# Shaping a nanobody against a FeoA-like protein

The target is the ferrous iron transporter FeoA-like domain-containing protein.

Target sequence: MSLYDLNLGEKAIIKYINGDDKLTKRLLALGCIEGTEIELKRIAPLGDPIIVNLRGFDLAIRKKDAKNIFLAV

Starting nanobody, numbered sequentially along the chain: EVQLLESGGGEVQPGGSLRLSCAASGFTFSDYVMSWYRQAPGKQREWVSTIFPGGGTVYAESVKGRFTISRDNAKNTLYLQMSSLRAEDTAVYYCAAVGGDFSIIMYTGEKFYDYWGQGTLVTVKP

Folding the sequences together gives this model.
């Protein structure tokens, strides 16, 4: 299950991030890794980007990148 | 060369309205994330609102329902329609831009924006 499959207002734990070193490095720079809790706050009208809360920060994530962030069920 | 130029500031009575504009040049405007920030005297600069490529909008809680961010991609112009203005809205308002090629950004963090305007002053009289 990827971050893009999360329902509005739901929280989940990041399990792993597929394939994109740039995305991984950006998350690490925010102090966010495997085991970090993420909440889906909002979805833009066209489904891109999505707005999540991660460690108290509101982040915009592109649809393509959200599909590469996998969650613990 | 990238330029952002704000306009539309001025004095207004409490409860009044103003429309701010930010004319943009030097980049593909429609691809950029655009934001408004403001700085009141003696305070840190604070995020007001963001509009994304594709038209999604988000607002600071203090302005939600009173301010509307919009963009006109044909005119390369960002707008902030301000209504029901209050004394605490008095500030210099800045537009800011970052490229639409982002994967992930903290859109409320001023360090994530590449370009800034010089600001336009909005004064709401007591």
């Amino acid at each position: 299950m990827s971050l893009y499959d999360l329902n509005l207002g739901e929280k989940a734990i990041i399990k792993y991030i597929n394939g994109d070193d740039k995305l991984t490095k950006r998350l690490l720079a925010l102090g966010c890794i495997e085991g970090t809790e993420i909440e889906l706050k909002r979805i833009a009208p066209l489904g891109d980007p999505i707005i999540v809360n991660l460690r108290g920060f509101d982040l915009a994530i592109r649809k393509k990148d959200a599909k590469n962030i996998f969650l613990a069920v | 060369e990238v330029q952002l130029l704000e306009s539309g500031g001025g004095e207004v009575q409490p409860g009044g309205s103003l429309r701010l504009s930010c004319a943009a040049s030097g980049f593909t405007f429609s691809d950029y994330v655009m934001s408004w920030y403001r700085q009141a005297p003696g305070k840190q600069r604070e995020w007001v609102s963001t509009i994304f490529p594709g038209g999604g909008t988000v607002y600071a809680e203090s302005v939600k329902g009173r301010f509307t961010i919009s963009r006109d991609n044909a005119k390369n112009t960002l707008y902030l329609q301000m209504s029901s203005l209050r004394a605490e809205d008095t500030a210099v308002y800045y537009c800011a831009a970052v490229g639409g090629d982002f994967s992930i950004i903290m859109y409320t963090g001023e360090k994530f924006y590449d370009y800034w305007g010089q600001g336009t002053l909005v004064t709401v009289k007591p």

Every structure and binding outcome here comes from computation, not experiment.

## Isoleucine 104 to tryptophan, tyrosine 107 to histidine

Are these two mutations in the binder's CDR3 loop a good idea or a bad idea for binding?

Result: Bad idea; predicted binding drops sharply. In the starting design, binder Ile104 nestles against target Leu23, Arg26, Leu27, Leu59 and Ile61, while binder Tyr107 lies across target Ile51, Asp58, Leu59 and Ala60. Tryptophan may crowd the first site and histidine may cover the second poorly, but the variant cannot be placed reliably. The starting design remains the current lead.

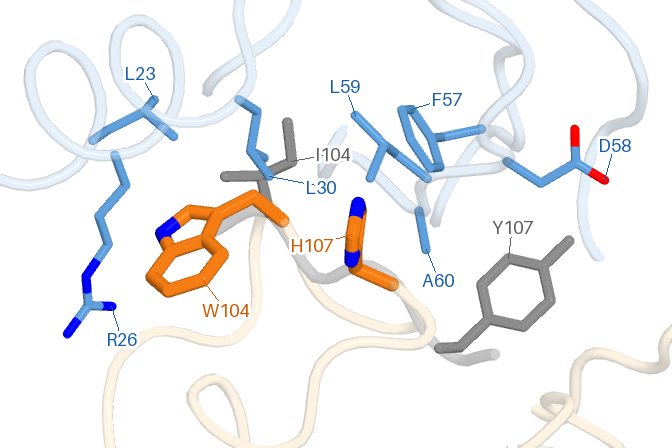
Binder isoleucine 104 to tryptophan and tyrosine 107 to histidine, with old side chains gray, new ones orange and target residues, including Arg26 and Leu59, blue. Only one of the repeated predictions is pictured each time, with dashes for its possible hydrogen bonds; the description keeps to bonds found in a majority of the models.

## Phenylalanine 52 to leucine, isoleucine 105 to aspartate

Could you say whether this pair is favorable for binding?

Result: No, it is predicted to be highly unfavorable, and no dependable complex emerges. In the current lead, binder Phe52 in CDR2 covers target Pro49, Ile51 and Ala60, and binder Ile105 shares a backbone hydrogen bond with that alanine. Losing the ring, putting a charge beside the bond, or both could be responsible.

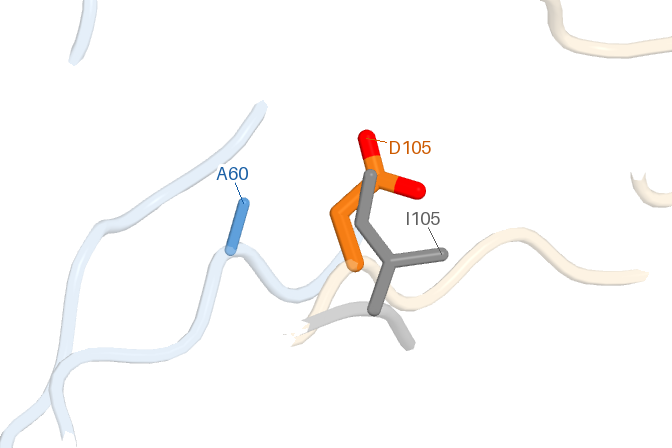
Binder isoleucine 105 to aspartate, with target Ala60.

## Glycine 56 to phenylalanine, isoleucine 104 to valine

Does this variant gain or lose affinity?

Result: It gains predicted affinity and becomes the current lead. Binder Gly56 in CDR2 only grazes target Ala44 and Pro45, whereas phenylalanine rests against both and reaches target Arg42 and Ile51. The smaller binder Val104 gives up target Leu23 but keeps its other neighbors, and binder Phe102 loses target Pro49. The added aromatic surface plausibly drives the gain, though the two mutations cannot be separated.

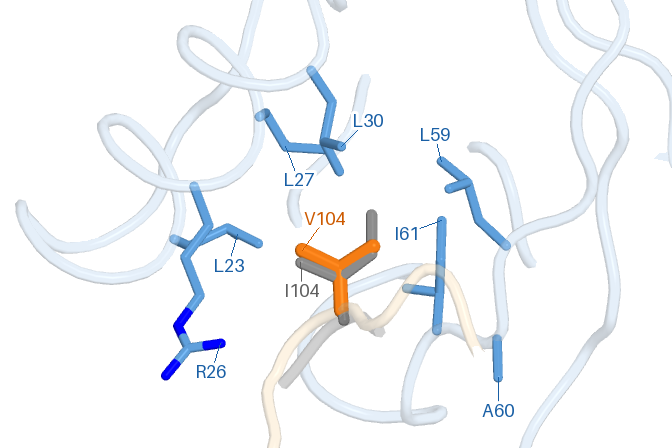
Binder isoleucine 104 to valine, with target Leu23, Arg26, Leu27, Leu59 and Ile61.

## Serine 103 to histidine, tyrosine 107 to arginine

What about these CDR3 mutations: good idea or bad?

Result: Bad idea; modelled binding falls steeply, and the current lead stays. Binder Ser103 hydrogen-bonds to target Asp65 and to the backbone of target Arg62, while binder Tyr107 covers a mostly nonpolar patch. Arginine may suit that patch poorly despite nearby target Asp58, but the variant's structure is too uncertain to tell.

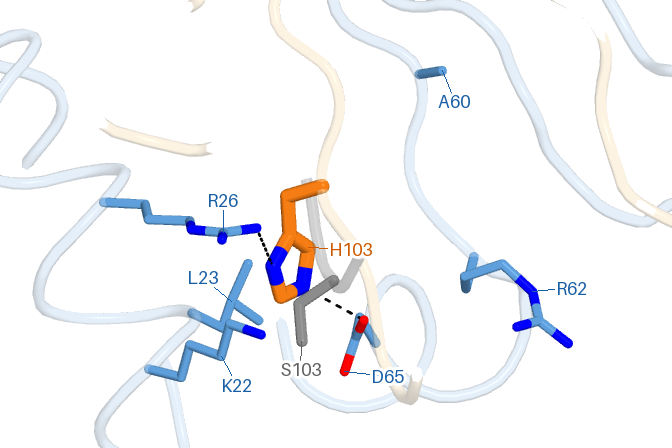
Binder serine 103 to histidine, with target Lys22, Arg62 and Asp65.

## Serine 103 to histidine, phenylalanine 112 to tryptophan

Would you call this combination favorable?

Result: Yes, it is predicted to be favorable, and both mutations carry forward. Binder His103 keeps serine's hydrogen bonds and adds contact with target Lys22 and Leu23. Binder Phe112 in CDR3 only brushes target Leu30, while the broader tryptophan leans on target Arg26 and Leu30. Both mutations extend coverage of the target's helix, so either may contribute. Histidine's acceptance here also points to arginine as the previous variant's likelier problem.

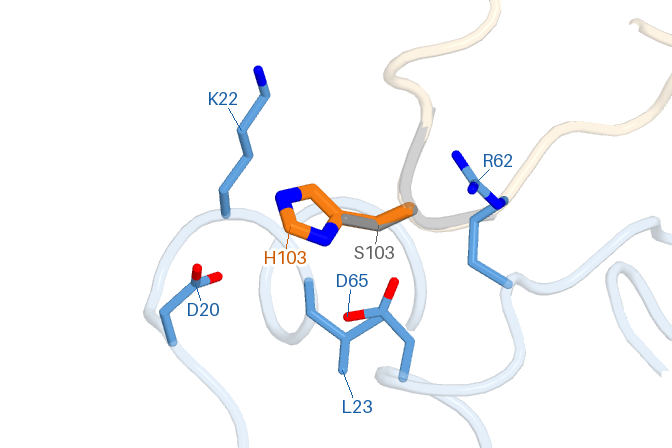
Binder serine 103 to histidine, with target Lys22, Leu23, Arg62 and Asp65.

## Methionine 106 to histidine

Tell me, does this CDR3 variant gain or lose affinity?

Result: It loses predicted affinity, so methionine stays. Both side chains touch target Phe57 and Leu59, so the contacts alone do not explain the loss. A flexible, nonpolar methionine probably fits these hydrophobic neighbors better than a polar ring does.

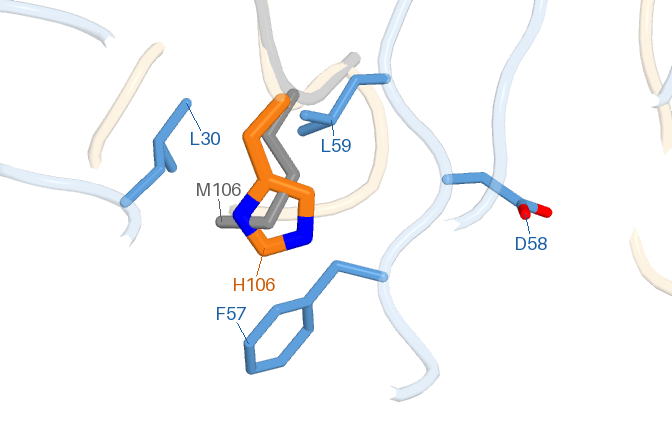
Binder methionine 106 to histidine, with target Phe57 and Leu59.

## Tyrosine 107 to proline

Is proline at this binder position a good idea or a bad one?

Result: A bad one; computed binding drops far below that of the current lead. Tyrosine spans target Ile51, Asp58, Leu59 and Ala60, whereas proline only skims the aspartate and alanine. Lost packing is a likely cause, and proline's constrained backbone, which cannot donate a hydrogen bond, may add to the cost.

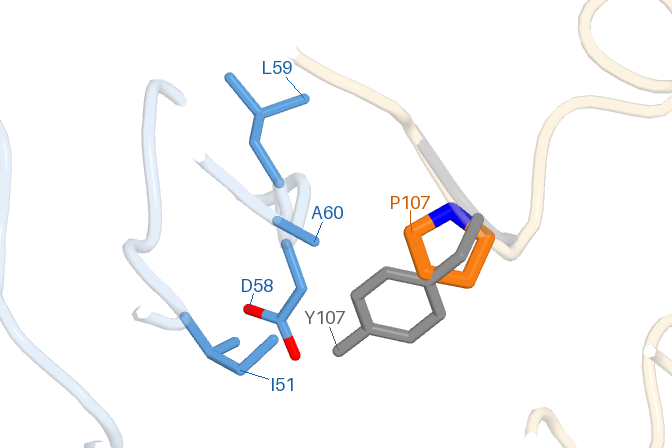
Binder tyrosine 107 to proline, with target Ile51, Asp58, Leu59 and Ala60.

## Phenylalanine 102 to leucine, methionine 106 to valine

Could you say whether these CDR3 mutations favor binding?

Result: No, the prediction is strongly unfavorable, with no trustworthy placement on the target. The current lead keeps Phe102 against target Ala60 and Arg62, and its own Met106 against target Phe57 and Leu59. Both replacements are hydrophobic but shorter, suggesting that reach or shape matters in at least one of these positions.

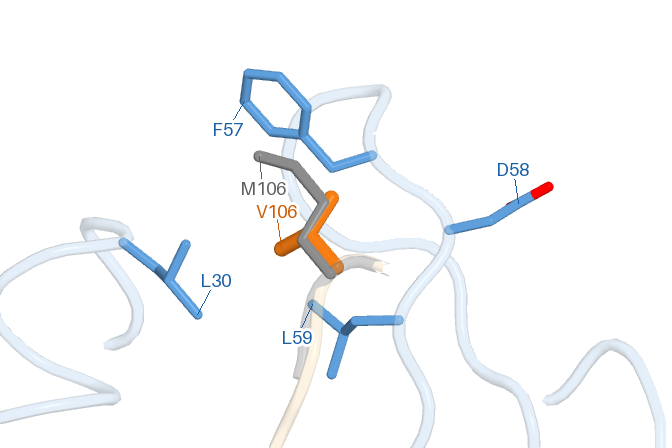
Binder methionine 106 to valine, with target Phe57 and Leu59.

## Phenylalanine 52 to leucine, phenylalanine 102 to histidine

Is affinity gained or lost with this pair?

Result: Much predicted affinity is lost, and the binding arrangement becomes uncertain. The binder's two phenylalanines, which stay in the current lead, both meet target Ala60, and smaller or more polar replacements may cover that region less well. Both variants with binder Leu52 fare badly, but each carries a second mutation, so blame remains open.

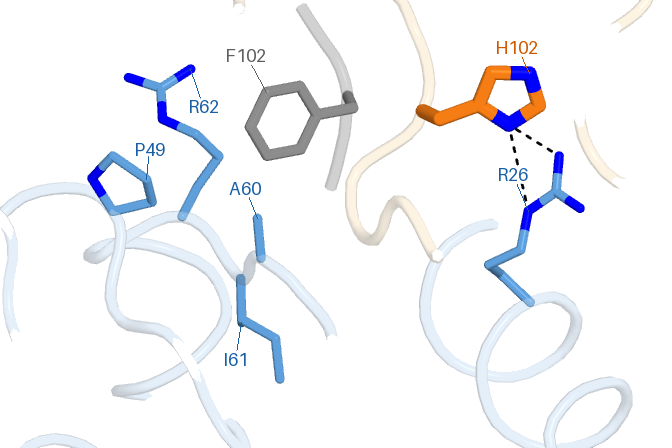
Binder phenylalanine 102 to histidine, with target Pro49, Ala60 and Arg62.

## Isoleucine 105 to leucine

Swapping one isomer for another in CDR3: good idea or bad idea?

Result: Good idea; predicted affinity rises, and this becomes the current lead. The backbone hydrogen bond to target Ala60 persists, and binder Phe102 regains target Pro49. The mutated residue's own contacts do not explain the gain, but moving the side chain's branch away from the backbone may let the loop settle better.

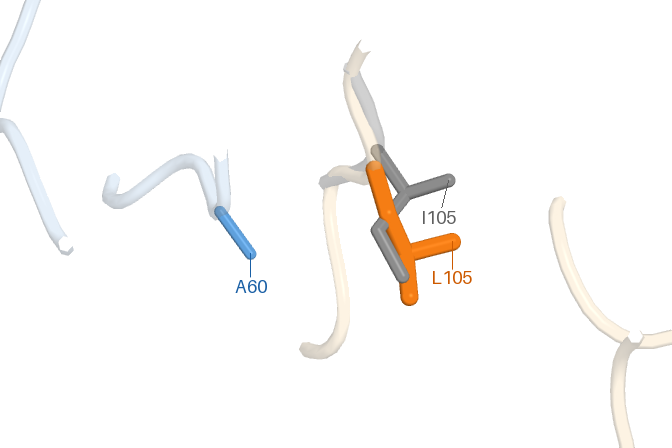
Binder isoleucine 105 to leucine, with target Ala60.

## Valine 104 to aspartate, methionine 106 to lysine

Would you judge these two charged residues favorable for binding?

Result: No, they are modelled as very unfavorable, and neither is kept. Binder Asp104 forms a salt bridge with target Arg26 and a backbone hydrogen bond with target Ala60, but loses valine's contacts with target Leu59 and Ile61. Binder Lys106 still lies against target Phe57 and Leu59, bringing charge to a hydrophobic surface. Binder Gly100 and His103 also lose their hydrogen bonds to target Arg62. The new bonds apparently cannot repay these costs.

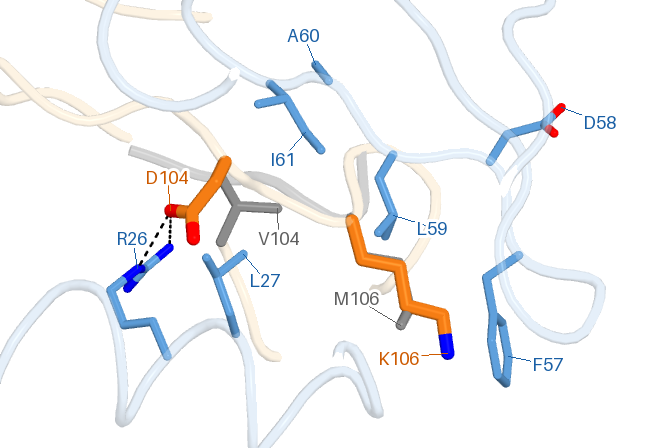
Binder valine 104 to aspartate and methionine 106 to lysine, with target Arg26, Phe57, Leu59 and Ile61.

## Tyrosine 107 to threonine

Does the binder gain or lose affinity with threonine here?

Result: It loses predicted affinity, so tyrosine stays. Threonine scarcely reaches target Asp58 and Ala60 and leaves target Ile51 and Leu59 behind. Nearby, binder Val104 trades target Arg26 for target Leu27. A hydroxyl group on a short side chain seems unable to stand in for the ring.

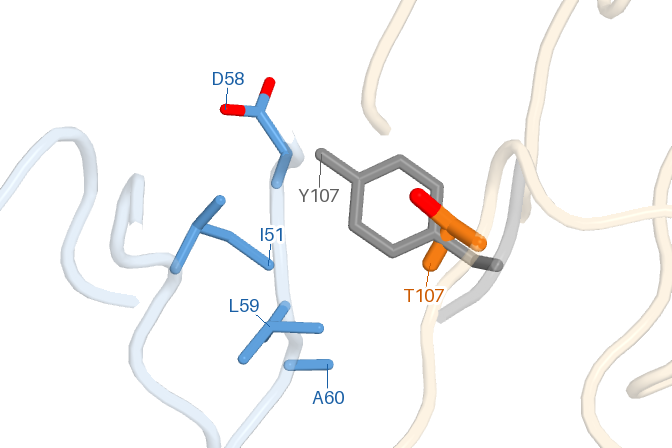
Binder tyrosine 107 to threonine, with target Ile51, Asp58, Leu59 and Ala60.

## Phenylalanine 56 to tyrosine, aspartate 101 to glutamate

Are these two conservative mutations a good idea or a bad idea?

Result: Bad idea; predicted binding drops a long way, and the current lead stands. Binder Tyr56 retains target Ala44, Pro45 and Ile51 but loses target Arg42. At binder position 101 in CDR3, either acid makes only glancing contact with target Arg62. The added hydroxyl may displace the ring, but such modest contact changes do not fully explain so large a loss.

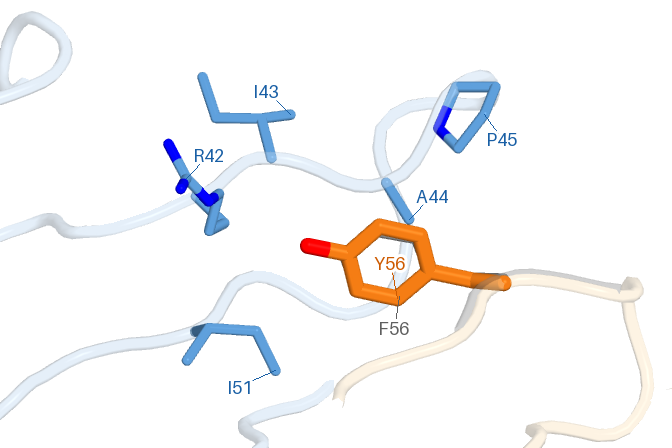
Binder phenylalanine 56 to tyrosine, with target Arg42, Ala44, Pro45 and Ile51.

## Valine 98 to alanine, valine 104 to isoleucine

Could you say whether this CDR3 pair is favorable?

Result: No, it is predicted to be unfavorable, and both valines remain. Binder Ile104 keeps target Leu59 and Ile61 while exchanging target Arg26 for target Leu27. Binder position 98 has no lasting contact with the target in either form, though alanine could alter how the loop is supported. Either mutation could account for the decline.

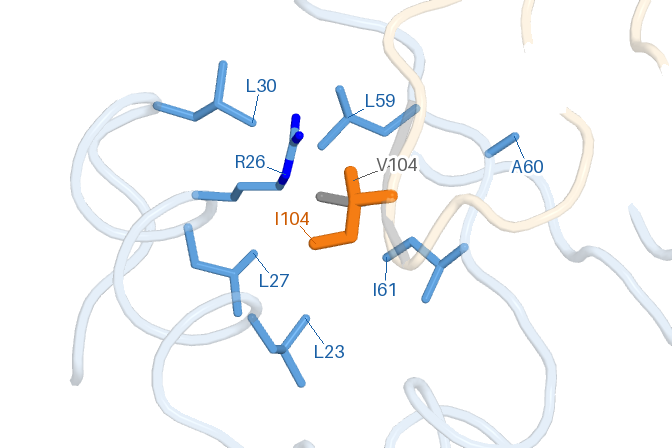
Binder valine 104 to isoleucine, with target Arg26, Leu27, Leu59 and Ile61.

## Histidine 103 to tryptophan, leucine 105 to valine

Tell me, does this variant gain or lose affinity?

Result: It loses a great deal of predicted affinity and is set aside. Binder Trp103 leans on target Arg62 but lacks histidine's hydrogen bonds to target Arg62 and Asp65, and its contact with target Lys22. Binder Val105 keeps the backbone bond to target Ala60. Elsewhere, binder Thr57 and Gly100 lose their hydrogen bonds to the target, and binder Phe102 swaps target Pro49 for target Arg26. Tryptophan's bulk, valine's branching or both may shift the binder.

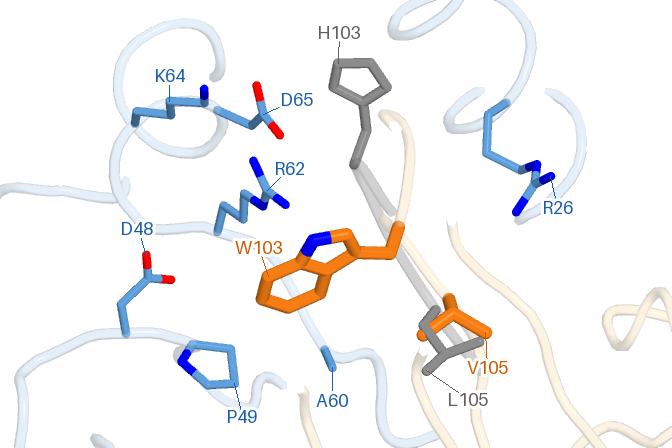
Binder histidine 103 to tryptophan and leucine 105 to valine, with target Ala60, Arg62 and Asp65.

## Tyrosine 107 to isoleucine

Is isoleucine at this binder position a good idea or a bad idea?

Result: Bad idea; modelled binding drops, so tyrosine is retained. Isoleucine touches target Ile51 and Ala60 and adds a backbone hydrogen bond with target Asp58, while binder Met106 picks up target Leu30. However, tyrosine's packing against target Asp58 and Leu59 disappears, suggesting that broad coverage is worth more than these additions.

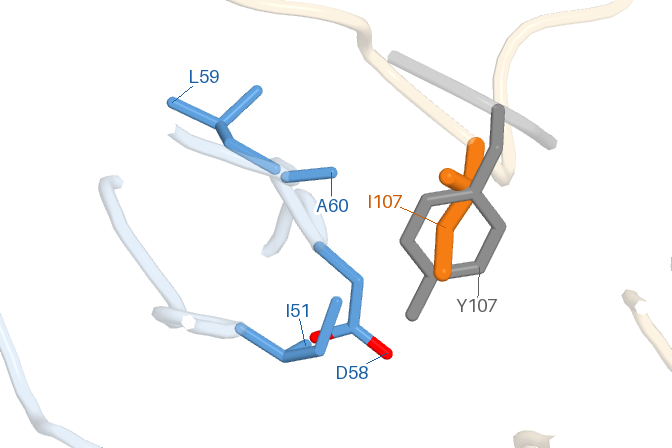
Binder tyrosine 107 to isoleucine, with target Ile51, Asp58, Leu59 and Ala60.

## The resulting design

Best design overall: EVQLLESGGGEVQPGGSLRLSCAASGFTFSDYVMSWYRQAPGKQREWVSTIFPGGFTVYAESVKGRFTISRDNAKNTLYLQMSSLRAEDTAVYYCAAVGGDFHVLMYTGEKWYDYWGQGTLVTVKP

It carries glycine 56 to phenylalanine, serine 103 to histidine, isoleucine 104 to valine, isoleucine 105 to leucine and phenylalanine 112 to tryptophan. Its interface is modelled with confidence, and it is predicted to bind far better than the starting nanobody.

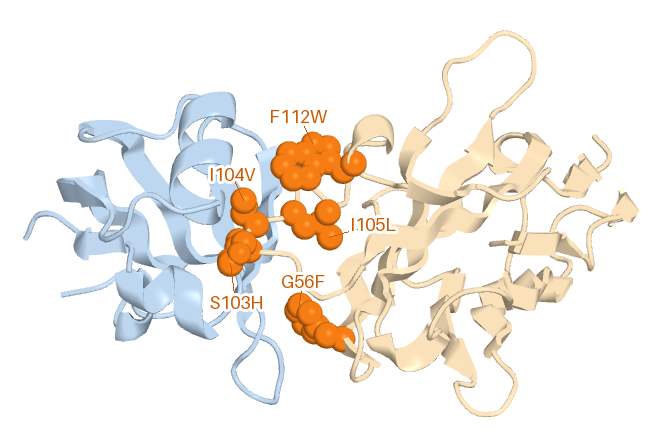
The whole final complex, with the target pale blue, the binder pale orange and side chains that differ from the start as orange spheres.

## What this target wants from a binder

The predictions favor a CDR3 anchored through its backbone, with binder Gly100 and His103 bonded to target Arg62, and binder Leu105 to target Ala60. Leucine is preferred to isoleucine at binder position 105, and histidine at 103 also bonds to target Asp65.

Around that anchor, they favor well-fitted hydrophobic and aromatic side chains. Single mutations give the clearest support for binder Tyr107 across the target's strands and binder Met106 against target Phe57 and Leu59. Evidence from paired mutations is less direct, but supports a compact valine at binder position 104, tryptophan at 112 against the target's helix, and phenylalanines at 52, 56 and 102.

The predictions argue against charges at binder positions 104 to 107, a smaller residue at 107, and combinations that remove those phenylalanines or disturb the hydrogen bonds at 103. In these models, a new salt bridge or hydrogen bond does not pay when it comes at the expense of existing packing.